Student: An exposed tyrosine stands out on a β-strand of our target, a T9SS type A sorting domain-containing protein from Flavobacterium. How does the 83-residue minibinder meet that surface?

Target: HPEYVGIIWNSFLSNDSFELENTISIYPNPTINNEVYVSTATELKSIVLYNINGQIIQEIKNPSKVNDVYKVSDLPKGFYLMQLATENASTTKKIIVN

Starting binder: SEELEALEASEEEEEALMLMQMVRRMIRRLKERKGVDPVKVLEGLANMVREEIKESPSLSGRLEALLAEIEREKEAYEAAEAQ

In silico complex, binder last:
Amino acid sequence: HPEYVGIIWNSFLSNDSFELENTISIYPNPTINNEVYVSTATELKSIVLYNINGQIIQEIKNPSKVNDVYKVSDLPKGFYLMQLATENASTTKKIIVN
Amino acid sequence: SEELEALEASEEEEEALMLMQMVRRMIRRLKERKGVDPVKVLEGLANMVREEIKESPSLSGRLEALLAEIEREKEAYEAAEAQ
Repeated sequence: HPEYVGIIWNSFLSNDSFELENTISIYPNPTINNEVYVSTATELKSIVLYNINGQIIQEIKNPSKVNDVYKVSDLPKGFYLMQLATENASTTKKIIVN
Repeated sequence: SEELEALEASEEEEEALMLMQMVRRMIRRLKERKGVDPVKVLEGLANMVREEIKESPSLSGRLEALLAEIEREKEAYEAAEAQ
């Protein structure tokens, strides 16, 4: 019966991606200091930032965290989509840099 | 405070429209990108759009259409990967 629960979650909700999303906090957002912090106990395999044209402005493979916090710096003013990924899941968050 | 609520709703709508444009541009550029897993990118976009649907009820129809587009693109990549 537990295997049916996993199938049901995948059918209606992207279960692995919802679990990843629930573990992540990003702050400050909006940011005025050209940086954000990603707080999570989950080990991320990548952090990718996209600008409004869909171009990658930063790609951090196998990022390092300190006390469950990843620091993302050097963010120009603007709107971005930040993709946070593990080996098997991904979530994307809107980032505003003032 | 009716005016303040209207201003907040307008700001949320503008952010949702900006997000929709960014998502569509990312989908178009995804086929040009190398070294990424397109299914994971599209999964992240879909989750973000689902969140936006909850936050922007006035645009939910357009956001649902965008979500359907993302899911179709994801299915196409999954079918290609099965080869």

Tutor: That is target Y50, beside a hydrophobic patch formed by I52, F79 and L81. The binder's first helix covers this area with M18, M22 and M26, while its second runs along target S90 to T92. The structures and effects we discuss are all predictions from a model, untested by experiment.

Student: The first step puts M22E and R29Y into the binder. What happens?

Tutor: The pair is predicted to impair binding severely. Originally, M22 lies against target I52, F79, Y80 and L81, and R29 hydrogen-bonds to the backbone of target N53. The variant has no reliable placement. Burying a carboxylate is probably costly, but this step cannot separate the substitutions.

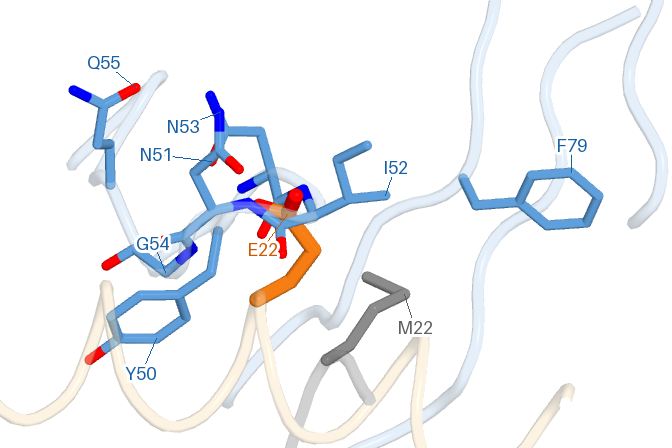
M22E overlaid on the earlier pose, with the old side chain gray, the new one orange and target residues, including I52 and F79, blue. Only one of the repeated predictions is pictured each time, with dashes for its possible hydrogen bonds; the description keeps to bonds found in a majority of the models.

Student: What about N47Y, in the second helix?

Tutor: It is predicted to impair binding. N47 only grazes target S17, F18, E21, S90 and T91, and with tyrosine the docking becomes uncertain. The ring may be too bulky there.

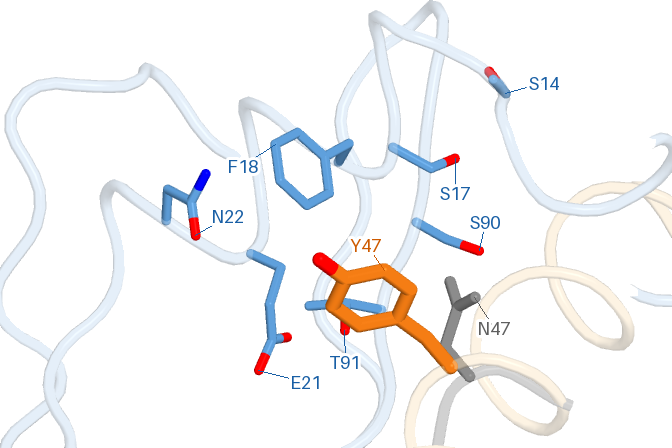
N47Y near target S17, F18, E21, S90 and T91.

Student: And R29Y alone?

Tutor: This substitution is predicted to impair binding greatly, even without M22E. Arginine reaches the target loop at N53 and G54, whereas tyrosine leaves no dependable pose. A rigid ring perhaps fits that turn poorly.

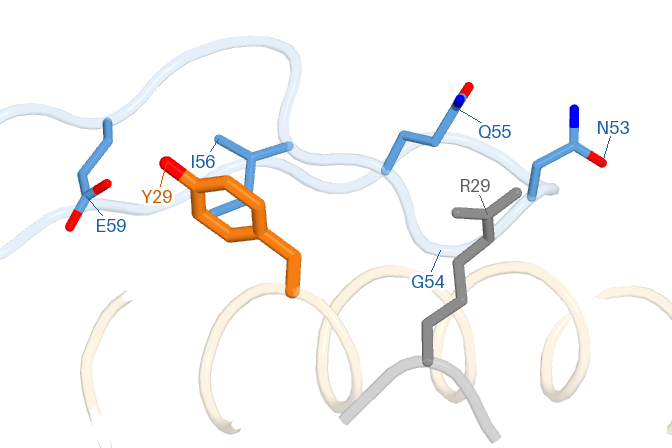
R29Y overlaid on the earlier pose, beside target N53, G54 and Q55.

Student: What does G44N do?

Tutor: It is predicted to impair binding sharply. G44, in the second helix, lightly brushes target S90 to T92, and the variant cannot be placed reliably. Having no side chain probably lets the helix approach that strand.

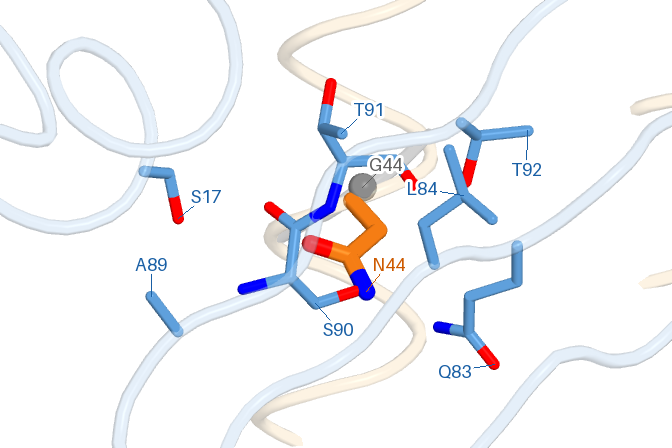
G44N overlaid on the earlier pose, facing target S90, T91 and T92.

Student: How about E52L, farther along that helix?

Tutor: That is predicted to improve binding, and the variant becomes the incumbent, our best design so far. Glutamate skims target K94, while leucine has no lasting contact. Elsewhere, binder E15 and L19 gain packing against target K94 and L81, respectively, while binder R25 loses its hydrogen bond to target N53 and binder R33 its packing on target Y50. The benefit may be indirect.

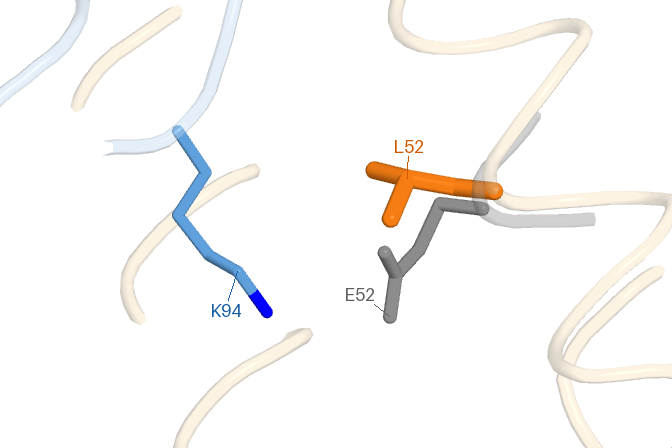
E52L with target K94.

Student: With L52 kept, what follows from R33I and K40Y?

Tutor: Together they are predicted to impair binding badly. R33, in the binder's loop, hydrogen-bonds to target Y50, and K40, in the second helix, to the backbone of target T86 and E87. No trustworthy pose remains, and either substitution could be responsible.

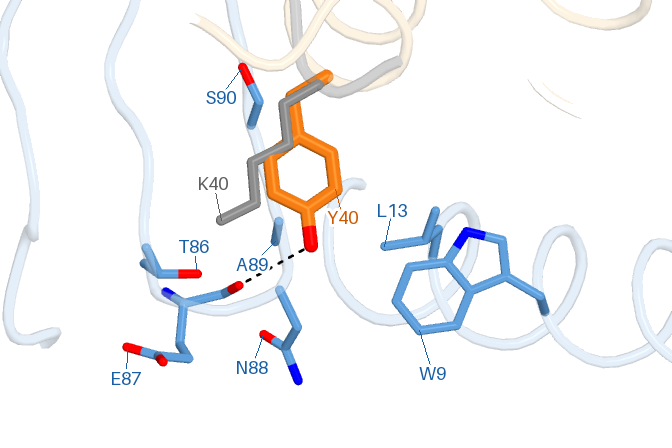
K40Y beside target T86, E87, N88 and S90.

Student: And R29L?

Tutor: Predicted binding is about unchanged, so the incumbent keeps arginine. Leucine still rests on target G54 but gives up Q55 and the backbone bond to N53. That bond thus seems dispensable, suggesting that tyrosine's problem is shape.

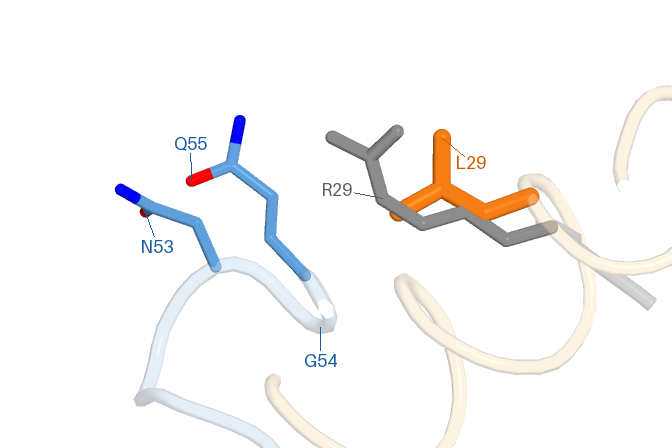
R29L against target N53, G54 and Q55.

Student: What if R29E comes with R33V?

Tutor: This step is predicted to impair binding heavily. The arginines engage target Y50 and the loop from N53 to I56, and their replacements yield no credible arrangement. Neither the charge reversal nor the valine can be singled out.

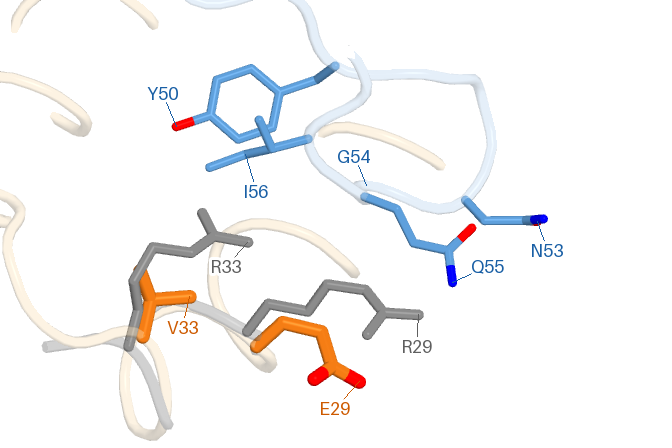
R29E and R33V overlaid on the earlier pose, near target Y50, G54 and I56.

Student: How does V49L fare?

Tutor: It is predicted to improve binding and is carried forward. Neither residue at this second-helix position touches the target consistently, and binder K40 merely loses its packing on target N88. The contacts do not explain the gain.

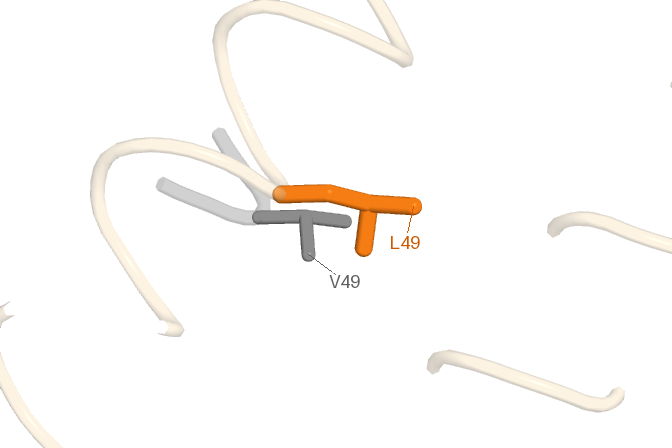
V49L, with no target residue close enough to draw.

Student: Next, M22A with E43M?

Tutor: The combination is predicted to improve binding, and both join the incumbent. A22 retains only target I52 from methionine's broad footprint. In the second helix, position 43 trades a hydrogen bond to target S17 for packing on A89 and S90. Binder R25 also regains its bond to target N53, while binder G44 loses a backbone bond to target T92. The new packing may help, but neither substitution earns sole credit.

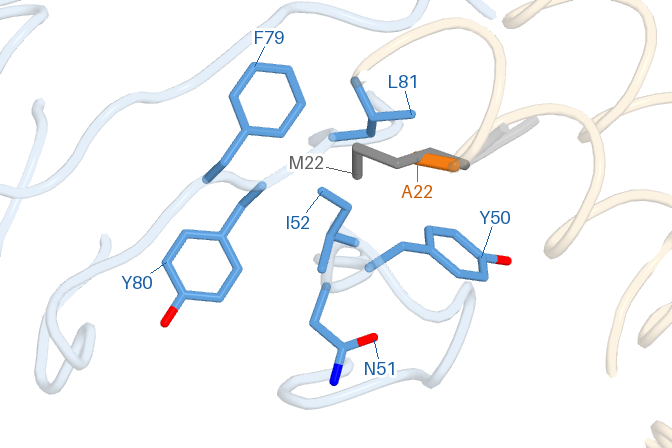
M22A near target I52, F79, Y80 and L81.

Student: What about M26I plus K40L?

Tutor: They are predicted to impair binding severely. M26 sits on target Y50, G54 and L81, while K40 bonds to the target backbone at T86, E87 and S90. With both replaced, the binder's position is unresolved.

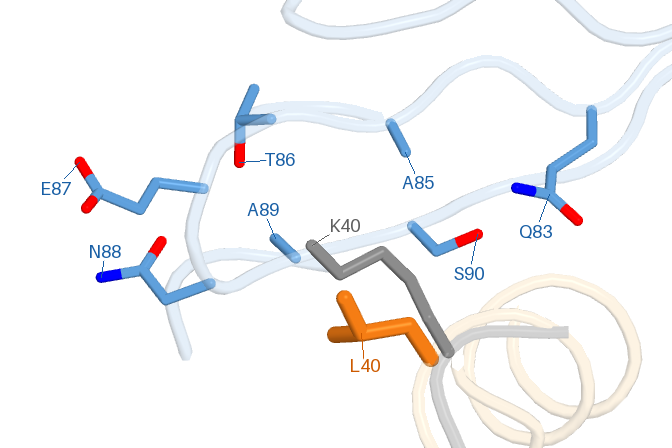
K40L overlaid on the earlier pose, near target A85, T86, E87 and S90.

Student: And M18L?

Tutor: Although conservative, it is predicted to impair binding greatly. M18 lies against target I52 and F79, and leucine gives no convincing complex. A flexible, unbranched chain may suit that surface better.

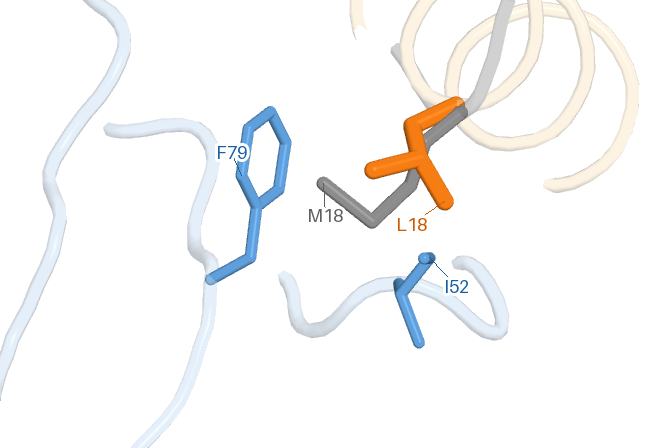
M18L overlaid on the earlier pose, with target I52 and F79.

Student: What does K40L do by itself?

Tutor: Alone, it is predicted to impair binding sharply, again without a reliable pose. Leucine cannot donate lysine's side-chain hydrogen bonds to the backbone of target T86 and E87. That loss could also account for the result with M26I.

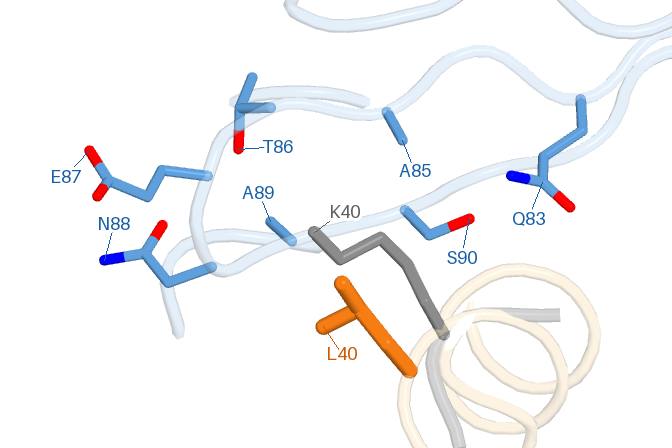
K40L overlaid on the earlier pose, beside target T86, E87 and N88.

Student: Suppose M26I is paired with R33N.

Tutor: This pair is predicted to improve binding, giving a new incumbent. I26 keeps target Y50 and G54 but releases L81, and N33 touches target I56 as arginine did. Binder M18, R25 and K40 also shed some contact, so the interface offers no clear explanation, and the credit cannot be divided.

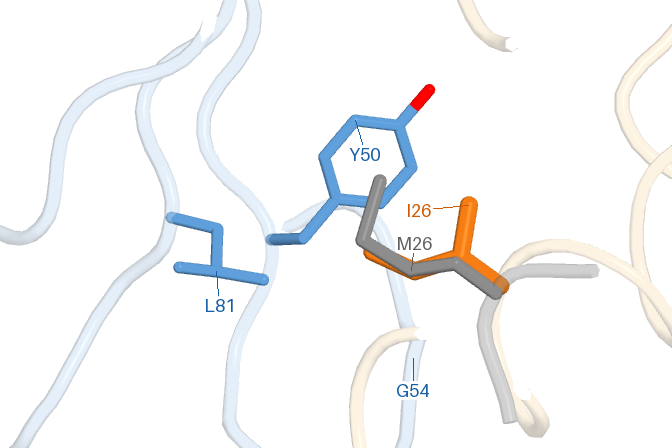
M26I with target Y50, G54 and L81.

Student: From there, I26Y?

Tutor: Tyrosine is predicted to impair binding drastically. Isoleucine nestles against target Y50 and G54, while the variant has no settled placement. A space that accepts methionine or isoleucine may be too tight for a ring.

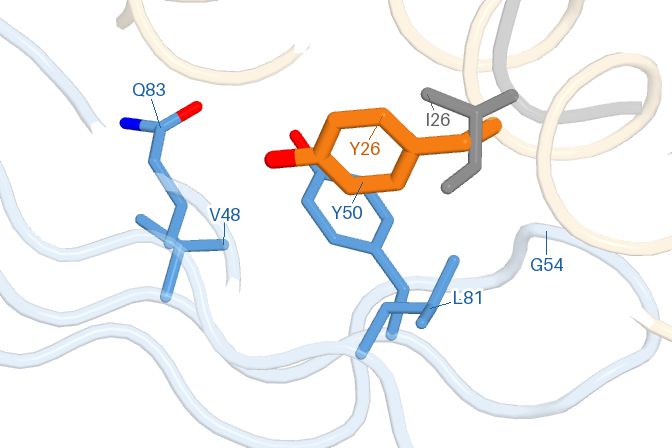
I26Y overlaid on the earlier pose, near target Y50, G54 and L81.

Student: What about E15R with V41P?

Tutor: These are predicted to impair binding severely, leaving the docking uncertain. E15, in the first helix, forms a salt bridge with target K94, and V41 just brushes target Y50 and Q83. Arginine could repel the lysine, and proline could distort the second helix, but their effects are not separated.

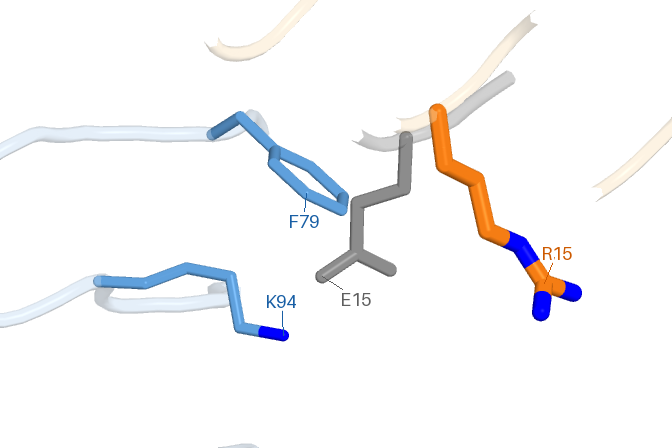
E15R overlaid on the earlier pose, with target F79 and K94.

Student: And M18L together with K40L on this incumbent?

Tutor: The step is predicted to impair binding, though less steeply than either substitution on the previous incumbent. Position 18 shifts from target F79 to I52. L40 packs along target N88 to S90 and keeps its backbone bond to S90, but the bonds to T86 and E87 disappear. A pose survives here, so the cost seems to depend on the surrounding sequence.

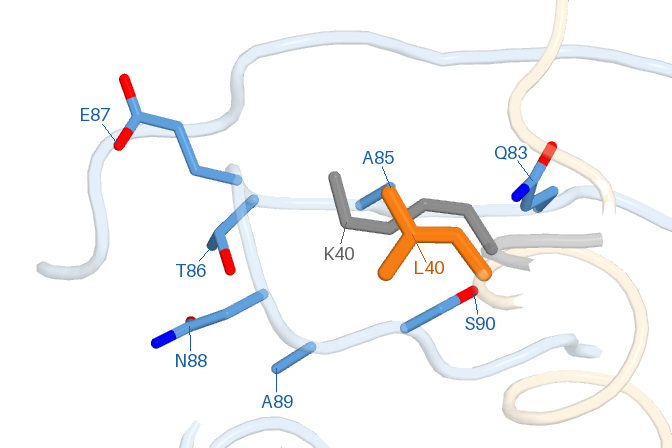
K40L alongside target T86, E87, N88, A89 and S90.

Student: What does the reversal A22M do?

Tutor: It leaves predicted binding about the same, and alanine stays. Methionine recovers target F79, Y80 and L81 alongside I52, to no evident benefit. This hints that E43M drives the earlier paired gain, although the background now differs.

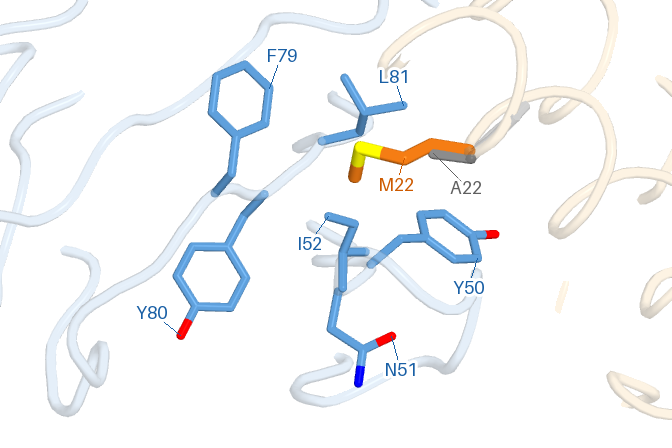
A22M against target I52, F79, Y80 and L81.

Student: And G44Q?

Tutor: Glutamine is predicted to impair binding greatly. In the incumbent, G44 makes a backbone-to-backbone hydrogen bond with target T92, and the variant lacks a dependable pose. Like asparagine, glutamine probably obstructs this close approach.

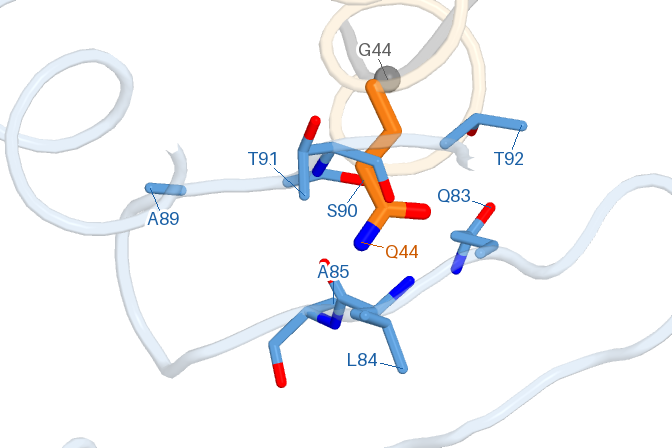
G44Q overlaid on the earlier pose, facing target S90, T91 and T92.

Student: Which design comes out best overall?

Tutor: The incumbent carrying M22A, M26I, R33N, E43M, V49L and E52L. Together these are predicted to improve binding greatly over the start, with a confidently modelled interface.

Final binder: SEELEALEASEEEEEALMLMQAVRRIIRRLKENKGVDPVKVLMGLANMLRELIKESPSLSGRLEALLAEIEREKEAYEAAEAQ

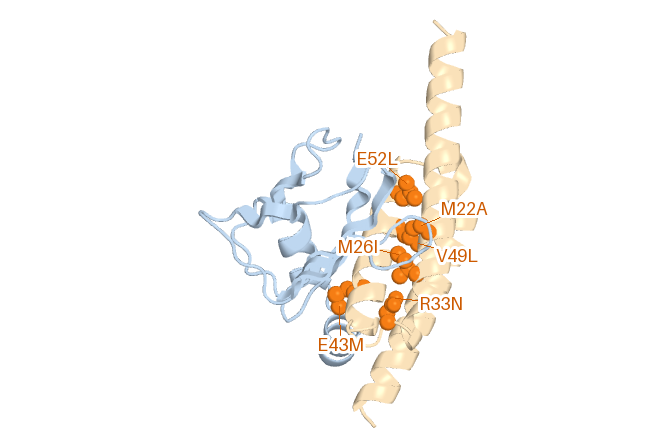
The whole final complex, with the target pale blue, the binder pale orange and side chains that differ from the start as orange spheres.

Student: So what does this target want from a binder?

Tutor: On the first helix, the predictions favor nonpolar contacts: M18 on target F79, L19 on target L81, and isoleucine or methionine at 26 on target Y50. Position 22 accepts alanine or methionine, and 29 arginine or leucine. E15 pairs with target K94, though its contribution is not isolated.

On the second helix, they favor lysine at 40 for the backbone of target T86 and E87, and glycine at 44 against target T92. On either side, M43 covers target A89 and S90, and M48 covers target L81 and T92. Leucines at 49 and 52 help without steady target contact.

They argue against tyrosine at binder positions 26, 29 and 47, leucine at 18 and 40, and amide side chains in place of glycine at 44.